The starting design was a 119-residue nanobody modelled against alkaline shock protein 23 from Staphylococcaceae.

Target sequence: MAKSIEHFNPNLGNVEIVPEVISVIASIAVSEVKGVEGVFPDFKNSTLDRLGRKNLTKGIKILTEDNEIIIHVYCALNHTVKVSETALKVQKSIHSALNTMLALTPKQINIHITHIEMAKK

Starting binder: EVQLVESGGGLVKPGGSLRLSCAASGFTFSSYNMAWFRQAPGKEREFVSKIGILGTTHYADSVKGRFTISRDNAKNSLYLQMNSLRAEDTAVYYCARQDFFNSWYKYIWGQGTLVTVSS

Structure prediction before any mutation:
């Protein structure tokens, strides 16, 4: 569930941030991390797709749980990078982007390494 | 037609500075992550620096603190300020646009500009 922003006069209505906006910003943040070679739909997690509704950006899934935002990233890494270090950089990139652009702090940013790319692209 | 045209290469002494430019055309420049790569003779092309759509910058360890990437979206231009140049910085430098195709990030390359760091 997207979080409402109450920075406006109530007589002007509300501002809401939908999951699709969060996924777009997250996908931009992922694309900026060195060593991430791509992001992929996770067809093996079809149950998550049903629970997550239509919040799919390719390789990014946004789940809401009682006003909390949980992000799942499914990505391939270059074989030359350290997995744990790169995953942390992805988490920090997404966290920073959401804080800067939306003033949102996600509860979890879960990184799923789907495979290691051996060839340069 | 997508075009990336690098300029600003040349001969420079060690410790010197050089500024590379890349003129982009044929696409919405502000919508793409942009990068610099380089290729020394006999070596594979290697990452130098990247600047994201949101302005976040990334650098290879070998150039961090010496090189500064920037972009000017109004001029469709990408820049690389190179300071404290060393002999190992000698390479052809390529401007690159990061594309996303079939779940993979890929690069479209310019033709390159030669930087030679020599006494």
């Amino acid at each position: 569930m997207a979080k409402s922003i109450e920075h406006f006069n109530p007589n002007l209505g509300n501002v809401e941030i939908v999951p699709e906006v969060i996924s777009v910003i997250a996908s931009i943040a992922v694309s900026e991390v060195k060593g991430v070679e791509g992001v992929f739909p996770d067809f093996k997690n079809s149950t998550l797709d049903r629970l997550g509704r239509k919040n799919l950006t390719k390789g990014i899934k946004i789940l809401t749980e009682d006003n909390e935002i949980i992000i799942h990233v499914y990505c391939a890494l270059n074989h030359t990078v350290k997995v744990s270090e790169t995953a942390l950089k992805v988490q920090k990139s997404i966290h920073s982007a959401l804080n800067t652009m939306l003033a949102l702090t996600p509860k979890q940013i879960n990184i799923h390494i789907t495979h290691i790319e051996m060839a340069k692209k | 037609e997508v075009q990336l045209v690098e300029s600003g290469g040349g001969l420079v002494k060690p410790g010197g500075s050089l500024r590379l430019s890349c003129a982009a055309s044929g696409f919405t420049f502000s919508s793409y992550n942009m990068a610099w790569f380089r290729q020394a003779p006999g070596k594979e092309r290697e990452f130098v620096s990247k600047i994201g759509i949101l302005g976040t910058t990334h650098y290879a360890d070998s150039v961090k603190g010496r090189f500064t990437i920037s972009r000017d979206n109004a001029k469709n231009s990408l820049y690389l300020q190179m300071n404290s140049l060393r002999a190992e910085d000698t390479a052809v430098y390529y401007c690159a646009r990061q594309d996303f195709f079939n779940s993979w990030y890929k690069y479209i390359w310019g033709q390159g500009t030669l930087v030679t760091v020599s006494s």

All structures and outcomes here are computed predictions, plausible but untested by experiment. Numbering runs sequentially along each chain and follows no antibody scheme.

The binder sat across a target helix and the strand that follows it. Its CDR2 gathered hydrogen bonds around target E32 and laid I53 and L54 against target I28, while binder N33, K50 and Q98 bonded to target S31. In CDR3, S103 and Y105 paired through their backbones with target V39 and E37, and binder W104 covered the surface beside target F40.

## L54→F

Binder L54, in CDR2, lay against target I28 and M101. The L54→F variant was predicted to keep its affinity, and the starting design remained the baseline. Phenylalanine touched the same residues, so the larger ring apparently added little to leucine's hydrophobic contact.

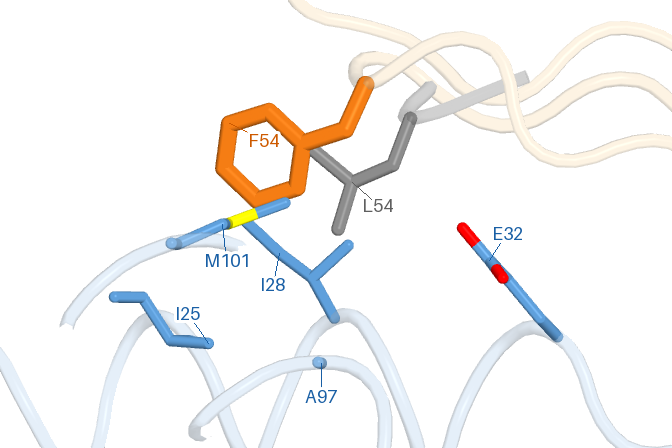
L54→F near target I28 and M101, with the old side chain gray, the new one orange and target residues blue. In every panel, a dashed line is a polar contact in that particular model; the discussion ignores those that don't recur across predictions.

## H58→D

Binder H58, in CDR2, rested on target E32 and hydrogen-bonded to its backbone. Substituting aspartate reduced predicted binding and was not kept. No reliable pose emerged, so repulsion between the new carboxylate and E32 is only a tentative explanation.

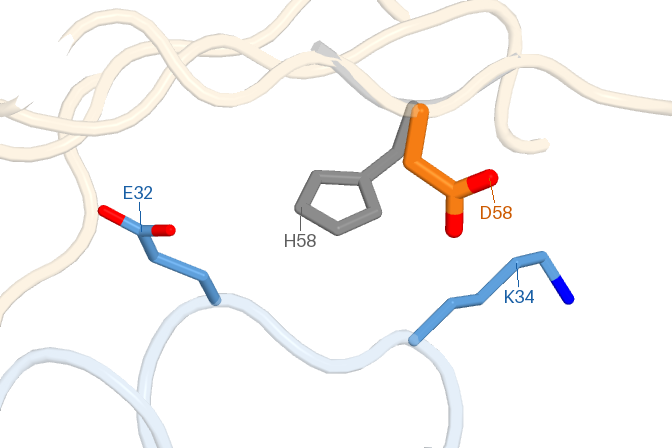
H58→D overlaid on the earlier pose, beside target E32 and K34.

## F100→L

Binder F100, in CDR3, contacted target V39. The prediction for F100→L was a large gain, and this variant became the baseline. Leucine still touched V39, while binder Q98 lost its bond to the backbone of target S31. A smaller aliphatic side chain may fit more comfortably here, but the contacts do not explain so large an effect.

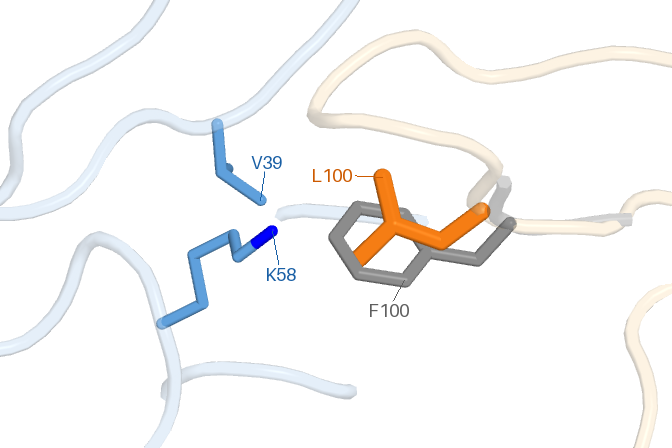
F100→L with target V39 and K58.

## G52→K and W104→V

This variant put lysine at binder G52, which grazed target E32, and valine at W104, which covered target E37, F40, A76 and E117. It was predicted to lose much of its affinity and was set aside, with no dependable pose. Lysine may have crowded CDR2, and valine could hardly span the indole's footprint, but the effects cannot be separated.

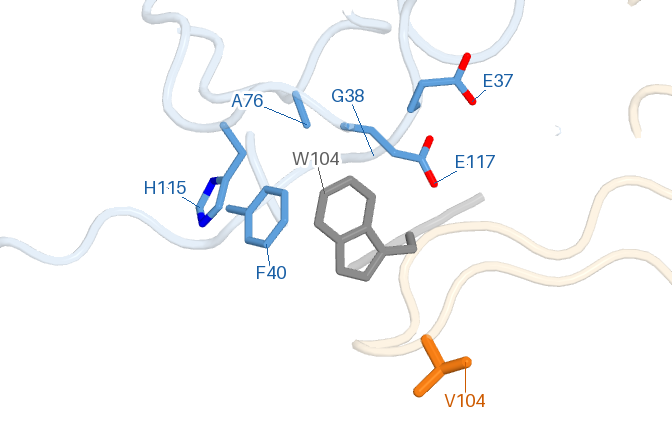
W104→V overlaid on the earlier pose, among target E37, F40, A76 and E117.

## L54→Y

In the baseline, binder L54 touched target I28, E32 and M101, and its backbone bonded to E32. Tyrosine here sharply reduced predicted binding, so leucine stayed. The variant could not be placed with confidence. Since phenylalanine had been tolerated, albeit in the starting design, the likely problem was the added hydroxyl, which is costly to bury against a nonpolar patch.

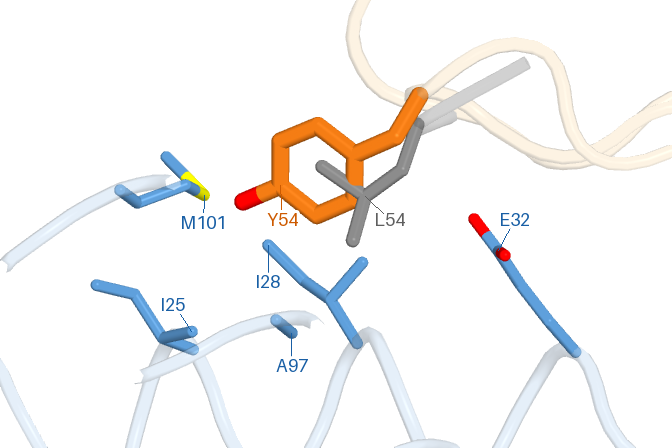
L54→Y overlaid on the earlier pose, near target I28, E32 and M101.

## I53→V and T57→I

Binder I53 lay on target I28 and bonded through its backbone to target E32, while T57 had no persistent contact. For valine and isoleucine at these positions the prediction was a gain, and both were carried forward. V53 kept the old contacts, and I57 still had no steady partner. Nearby, binder L54 now reached target A29, and binder T56 added packing and a backbone hydrogen bond to E32. CDR2 seems to have settled closer to the helix, though neither substitution can be credited alone.

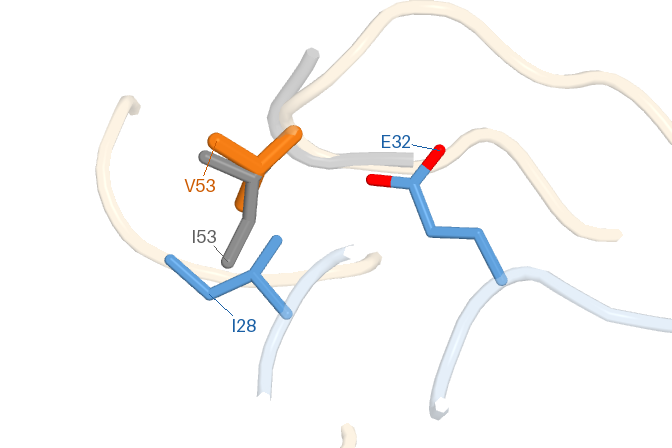
I53→V with target I28 and E32.

## T56→D

Binder T56 pressed against target E32, bonding to it through both side chain and backbone. The T56→D variant suffered a large loss of predicted affinity and was dropped. Its pose was uncertain, but it had traded a hydroxyl donor for a negative charge, which probably repelled the glutamate.

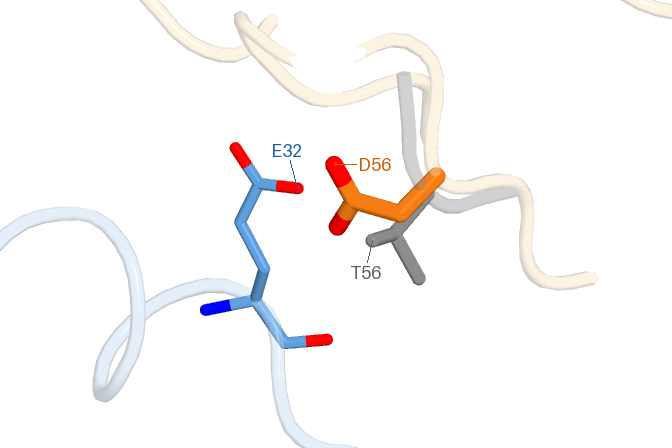
T56→D overlaid on the earlier pose, next to target E32.

## V53→L and W104→S

Binder V53 contacted target I28 and E32, and W104 spread over target E37, F40, A76, H115 and E117. Replacing them with leucine and serine greatly weakened modelled binding, leaving the baseline unchanged. L53 preserved valine's contacts, whereas S104 only brushed target E37, G38 and F40. That points to the missing indole, although the substitution was not tested alone.

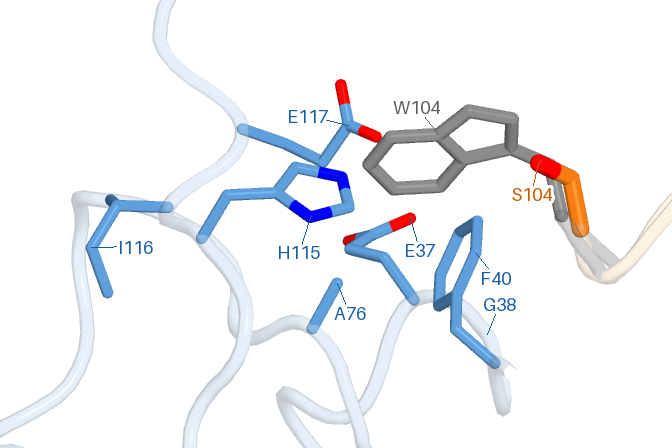
W104→S among target E37, G38, F40, A76, H115 and E117.

## S31→G

The binder's own S31, in CDR1, made no lasting contact with the target. The prediction for S31→G was essentially no change, and serine was retained. Glycine found no partner either, as one would expect outside the interface.

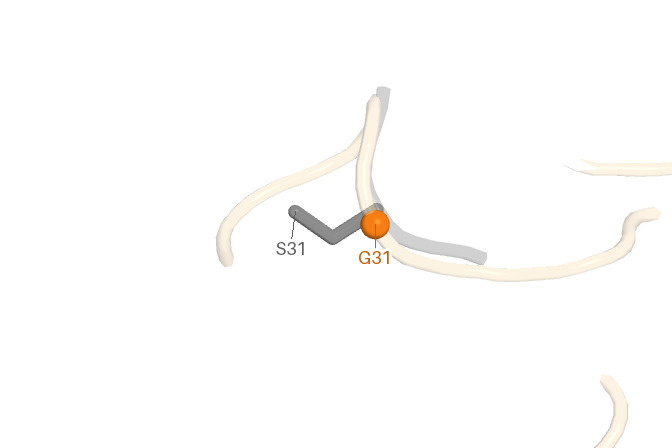
Binder S31→G, with no target residue near enough to draw.

## V53→N

Binder V53 sat against target I28, with its backbone bonded to target E32. The V53→N variant was predicted to bind far more weakly and was not kept. No convincing pose was found. A polar amide is presumably a poor partner for I28, and it might also disturb the backbone bond.

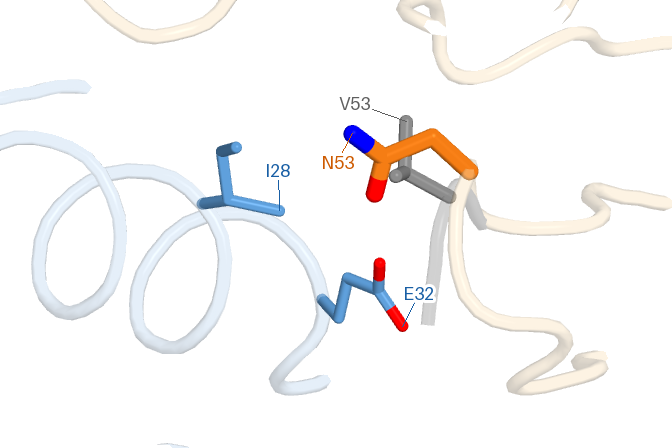
V53→N overlaid on the earlier pose, beside target I28 and E32.

## S103→V

Binder S103 touched target F40 and bonded to the backbone of target V39 through both its main chain and its hydroxyl. Valine here reduced predicted binding, so serine stayed. The backbone pairing and F40 contact survived, leaving the lost hydroxyl bond as the likely cost.

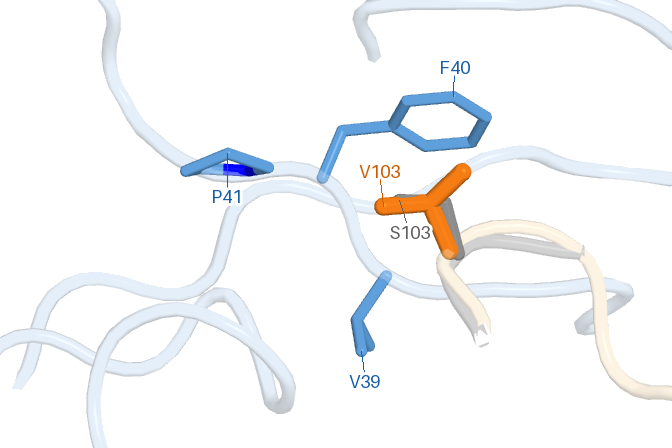
S103→V with target V39, F40 and P41.

## L100→E and Y105→H

In this baseline, binder L100 touched target S31, while Y105 lay along target S31 and V36 through V39, pairing backbones with E37. The prediction for glutamate and histidine together was a large loss, and neither was kept. The pose was unresolved. Charging a hydrophobic position and shrinking a broadly packed ring could each have contributed.

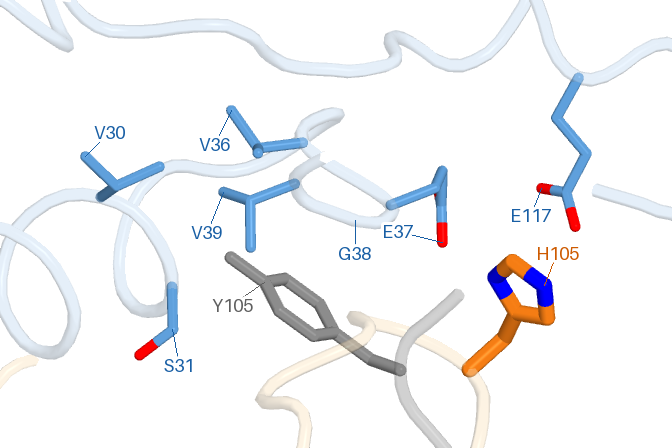
Y105→H overlaid on the earlier pose, near target S31, V36, E37, G38 and V39.

## L54→I

Binder L54 now contacted target I28, A29 and E32, with a backbone bond to E32. The L54→I variant was expected to bind about as well, and the baseline stood. Isoleucine reproduced those contacts, though binder H58 no longer touched target K34. The position seemed to care more about nonpolar character than exact shape.

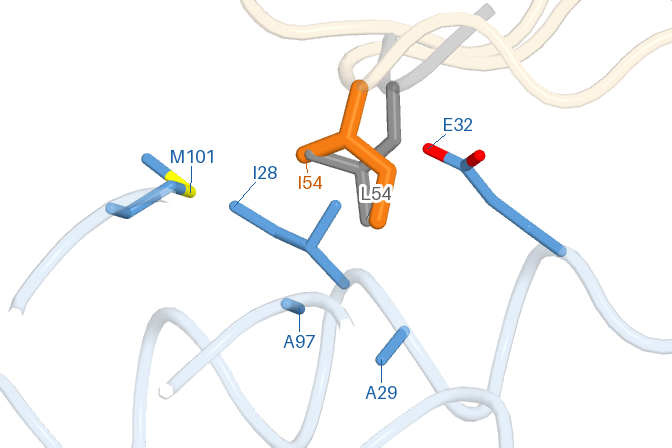
L54→I with target I28, A29 and E32.

## G52→D

Binder G52 only skimmed target E32. Aspartate here cut predicted binding severely, and glycine was retained. There was no trustworthy pose, but a side chain at this position could crowd the loop or restrict its backbone, and an acidic one would also face E32.

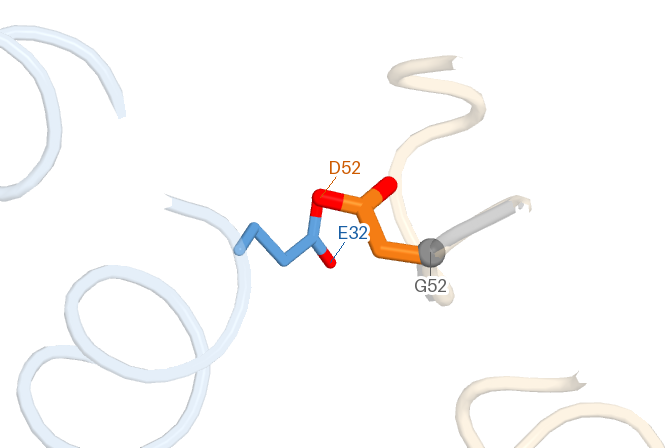
G52→D overlaid on the earlier pose, next to target E32.

## F101→V

Binder F101, in CDR3, had no consistent partner on the target. The prediction for F101→V was a gain, and it joined the baseline. Valine made no steady contact either, so the interface offers no direct explanation. An effect on the loop's conformation is possible.

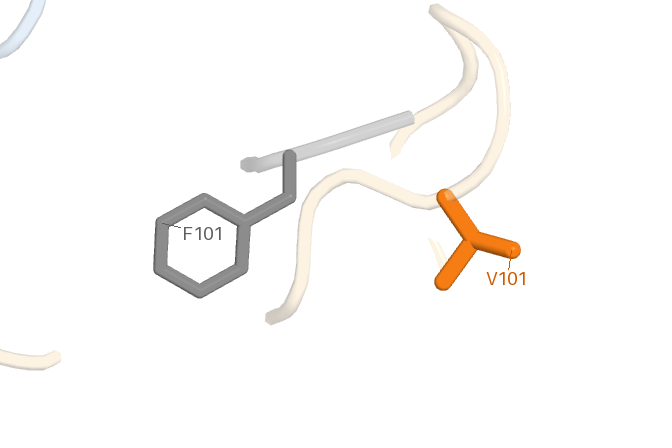
F101→V with the old binder overlaid on the new pose and no target residue near enough to draw.

## K50→Y

Binder K50, in CDR2, donated a hydrogen bond to the backbone of target S31. The K50→Y variant lost much of its predicted affinity and was discarded. The pose shifted, with Y50 touching target E6 and binder N33 losing its own bond to the S31 backbone. The rigid ring probably could not fit where the slender lysine had reached the helix.

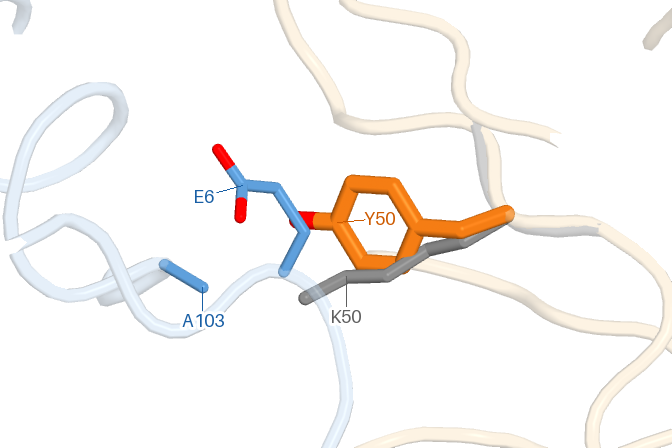
K50→Y with the old binder overlaid on the new pose, near target E6 and A103.

## N33→D and G52→V

Binder N33, in CDR1, bonded to both the side chain and backbone of target S31, and G52 lay just within reach of target E32. Introducing aspartate and valine strongly reduced modelled binding, and the baseline held. No pose could be trusted. Aspartate lacks the amide's donor group and valine adds bulk near the helix, so either or both may have been responsible.

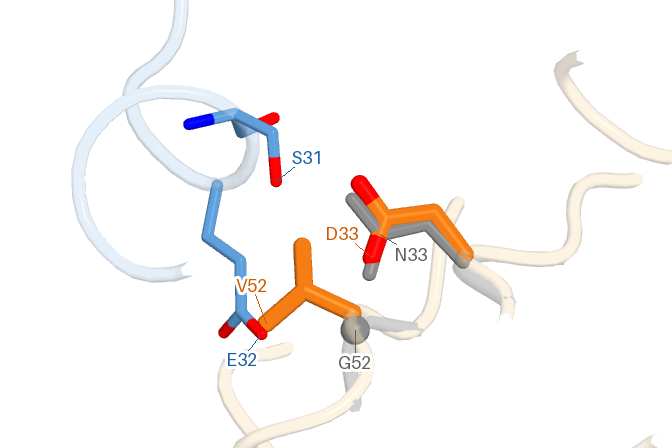
N33→D and G52→V overlaid on the earlier pose, with target S31 and E32.

## H58→D on the later baseline

Binder H58 now bonded to the backbone of target E32 and leaned on target K34. This time the prediction for aspartate was no real change, and histidine stayed. D58 lost the hydrogen bond but still touched K34, whose positive charge may have compensated. The earlier penalty apparently depended on the rest of the design.

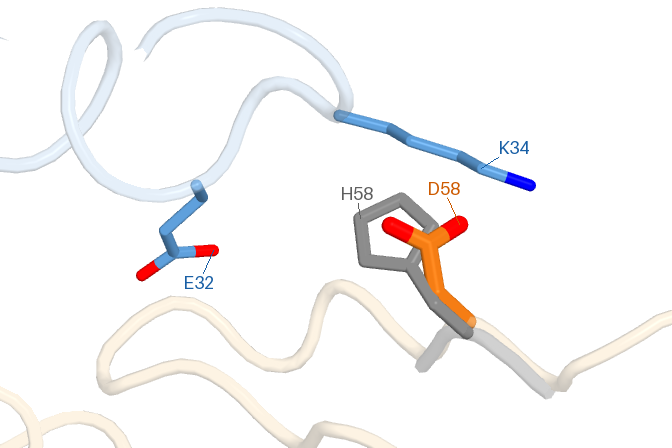
H58→D with target E32 and K34.

## G52→Y and S103→Y

Tyrosines replaced binder G52, which lightly touched target E32, and S103, which bonded to target V39 and rested on F40. The variant was predicted to lose a great deal of affinity and was not adopted. Y52 met target S31 and E32, while Y103 kept the backbone pairing and touched target F40, P41 and F43. However, the serine's hydroxyl bond was gone, and binder N33, K50 and V53 each lost a bond to the helix. Bulk at 52 may have pried that region apart, though the substitutions cannot be disentangled.

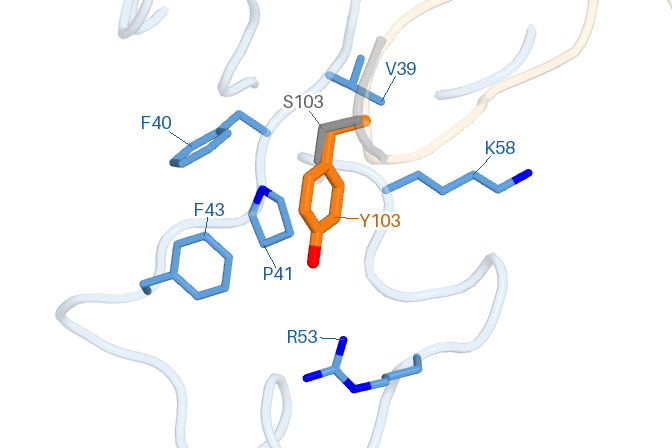
S103→Y among target V39, F40, P41 and F43.

## What the target wants

The best design carried I53→V, T57→I, F100→L and F101→V. It was predicted to bind far better than the start, with a confidently modelled interface.

Final binder: EVQLVESGGGLVKPGGSLRLSCAASGFTFSSYNMAWFRQAPGKEREFVSKIGVLGTIHYADSVKGRFTISRDNAKNSLYLQMNSLRAEDTAVYYCARQDLVNSWYKYIWGQGTLVTVSS

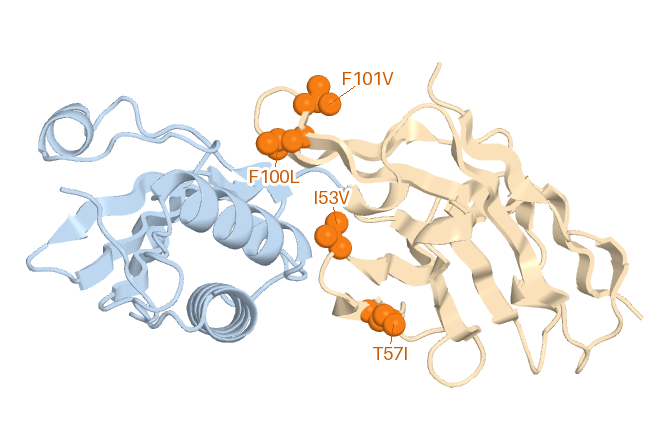
The final complex, with the target pale blue, the binder pale orange and side chains that differ from the start as orange spheres.

At the helix, the predictions favor close hydrogen bonding to target S31 and E32 from binder N33, K50 and T56 and the CDR2 backbone. They favor glycine at binder position 52, since every variant with a side chain there fared much worse, although only aspartate was tested alone. Against target I28 they favor nonpolar residues: an aliphatic one at binder 53, and leucine, isoleucine or phenylalanine at 54.

Along the strand, they favor backbone pairing with target E37 and V39, supported by a small hydroxyl at binder 103 and leucine over phenylalanine at 100. The broad aromatics W104 and Y105 of the binder also look worth keeping, though that evidence comes from paired substitutions. Valine was preferred at binder 101 despite having no steady contact.

The predictions argue against acids at binder 52 and 56, polar groups at 53 and 54, and tyrosine at 50, while the cost of aspartate at 58 depended on context. Above all, they disfavor extra packing that comes at the expense of the hydrogen bonds to target S31 and E32.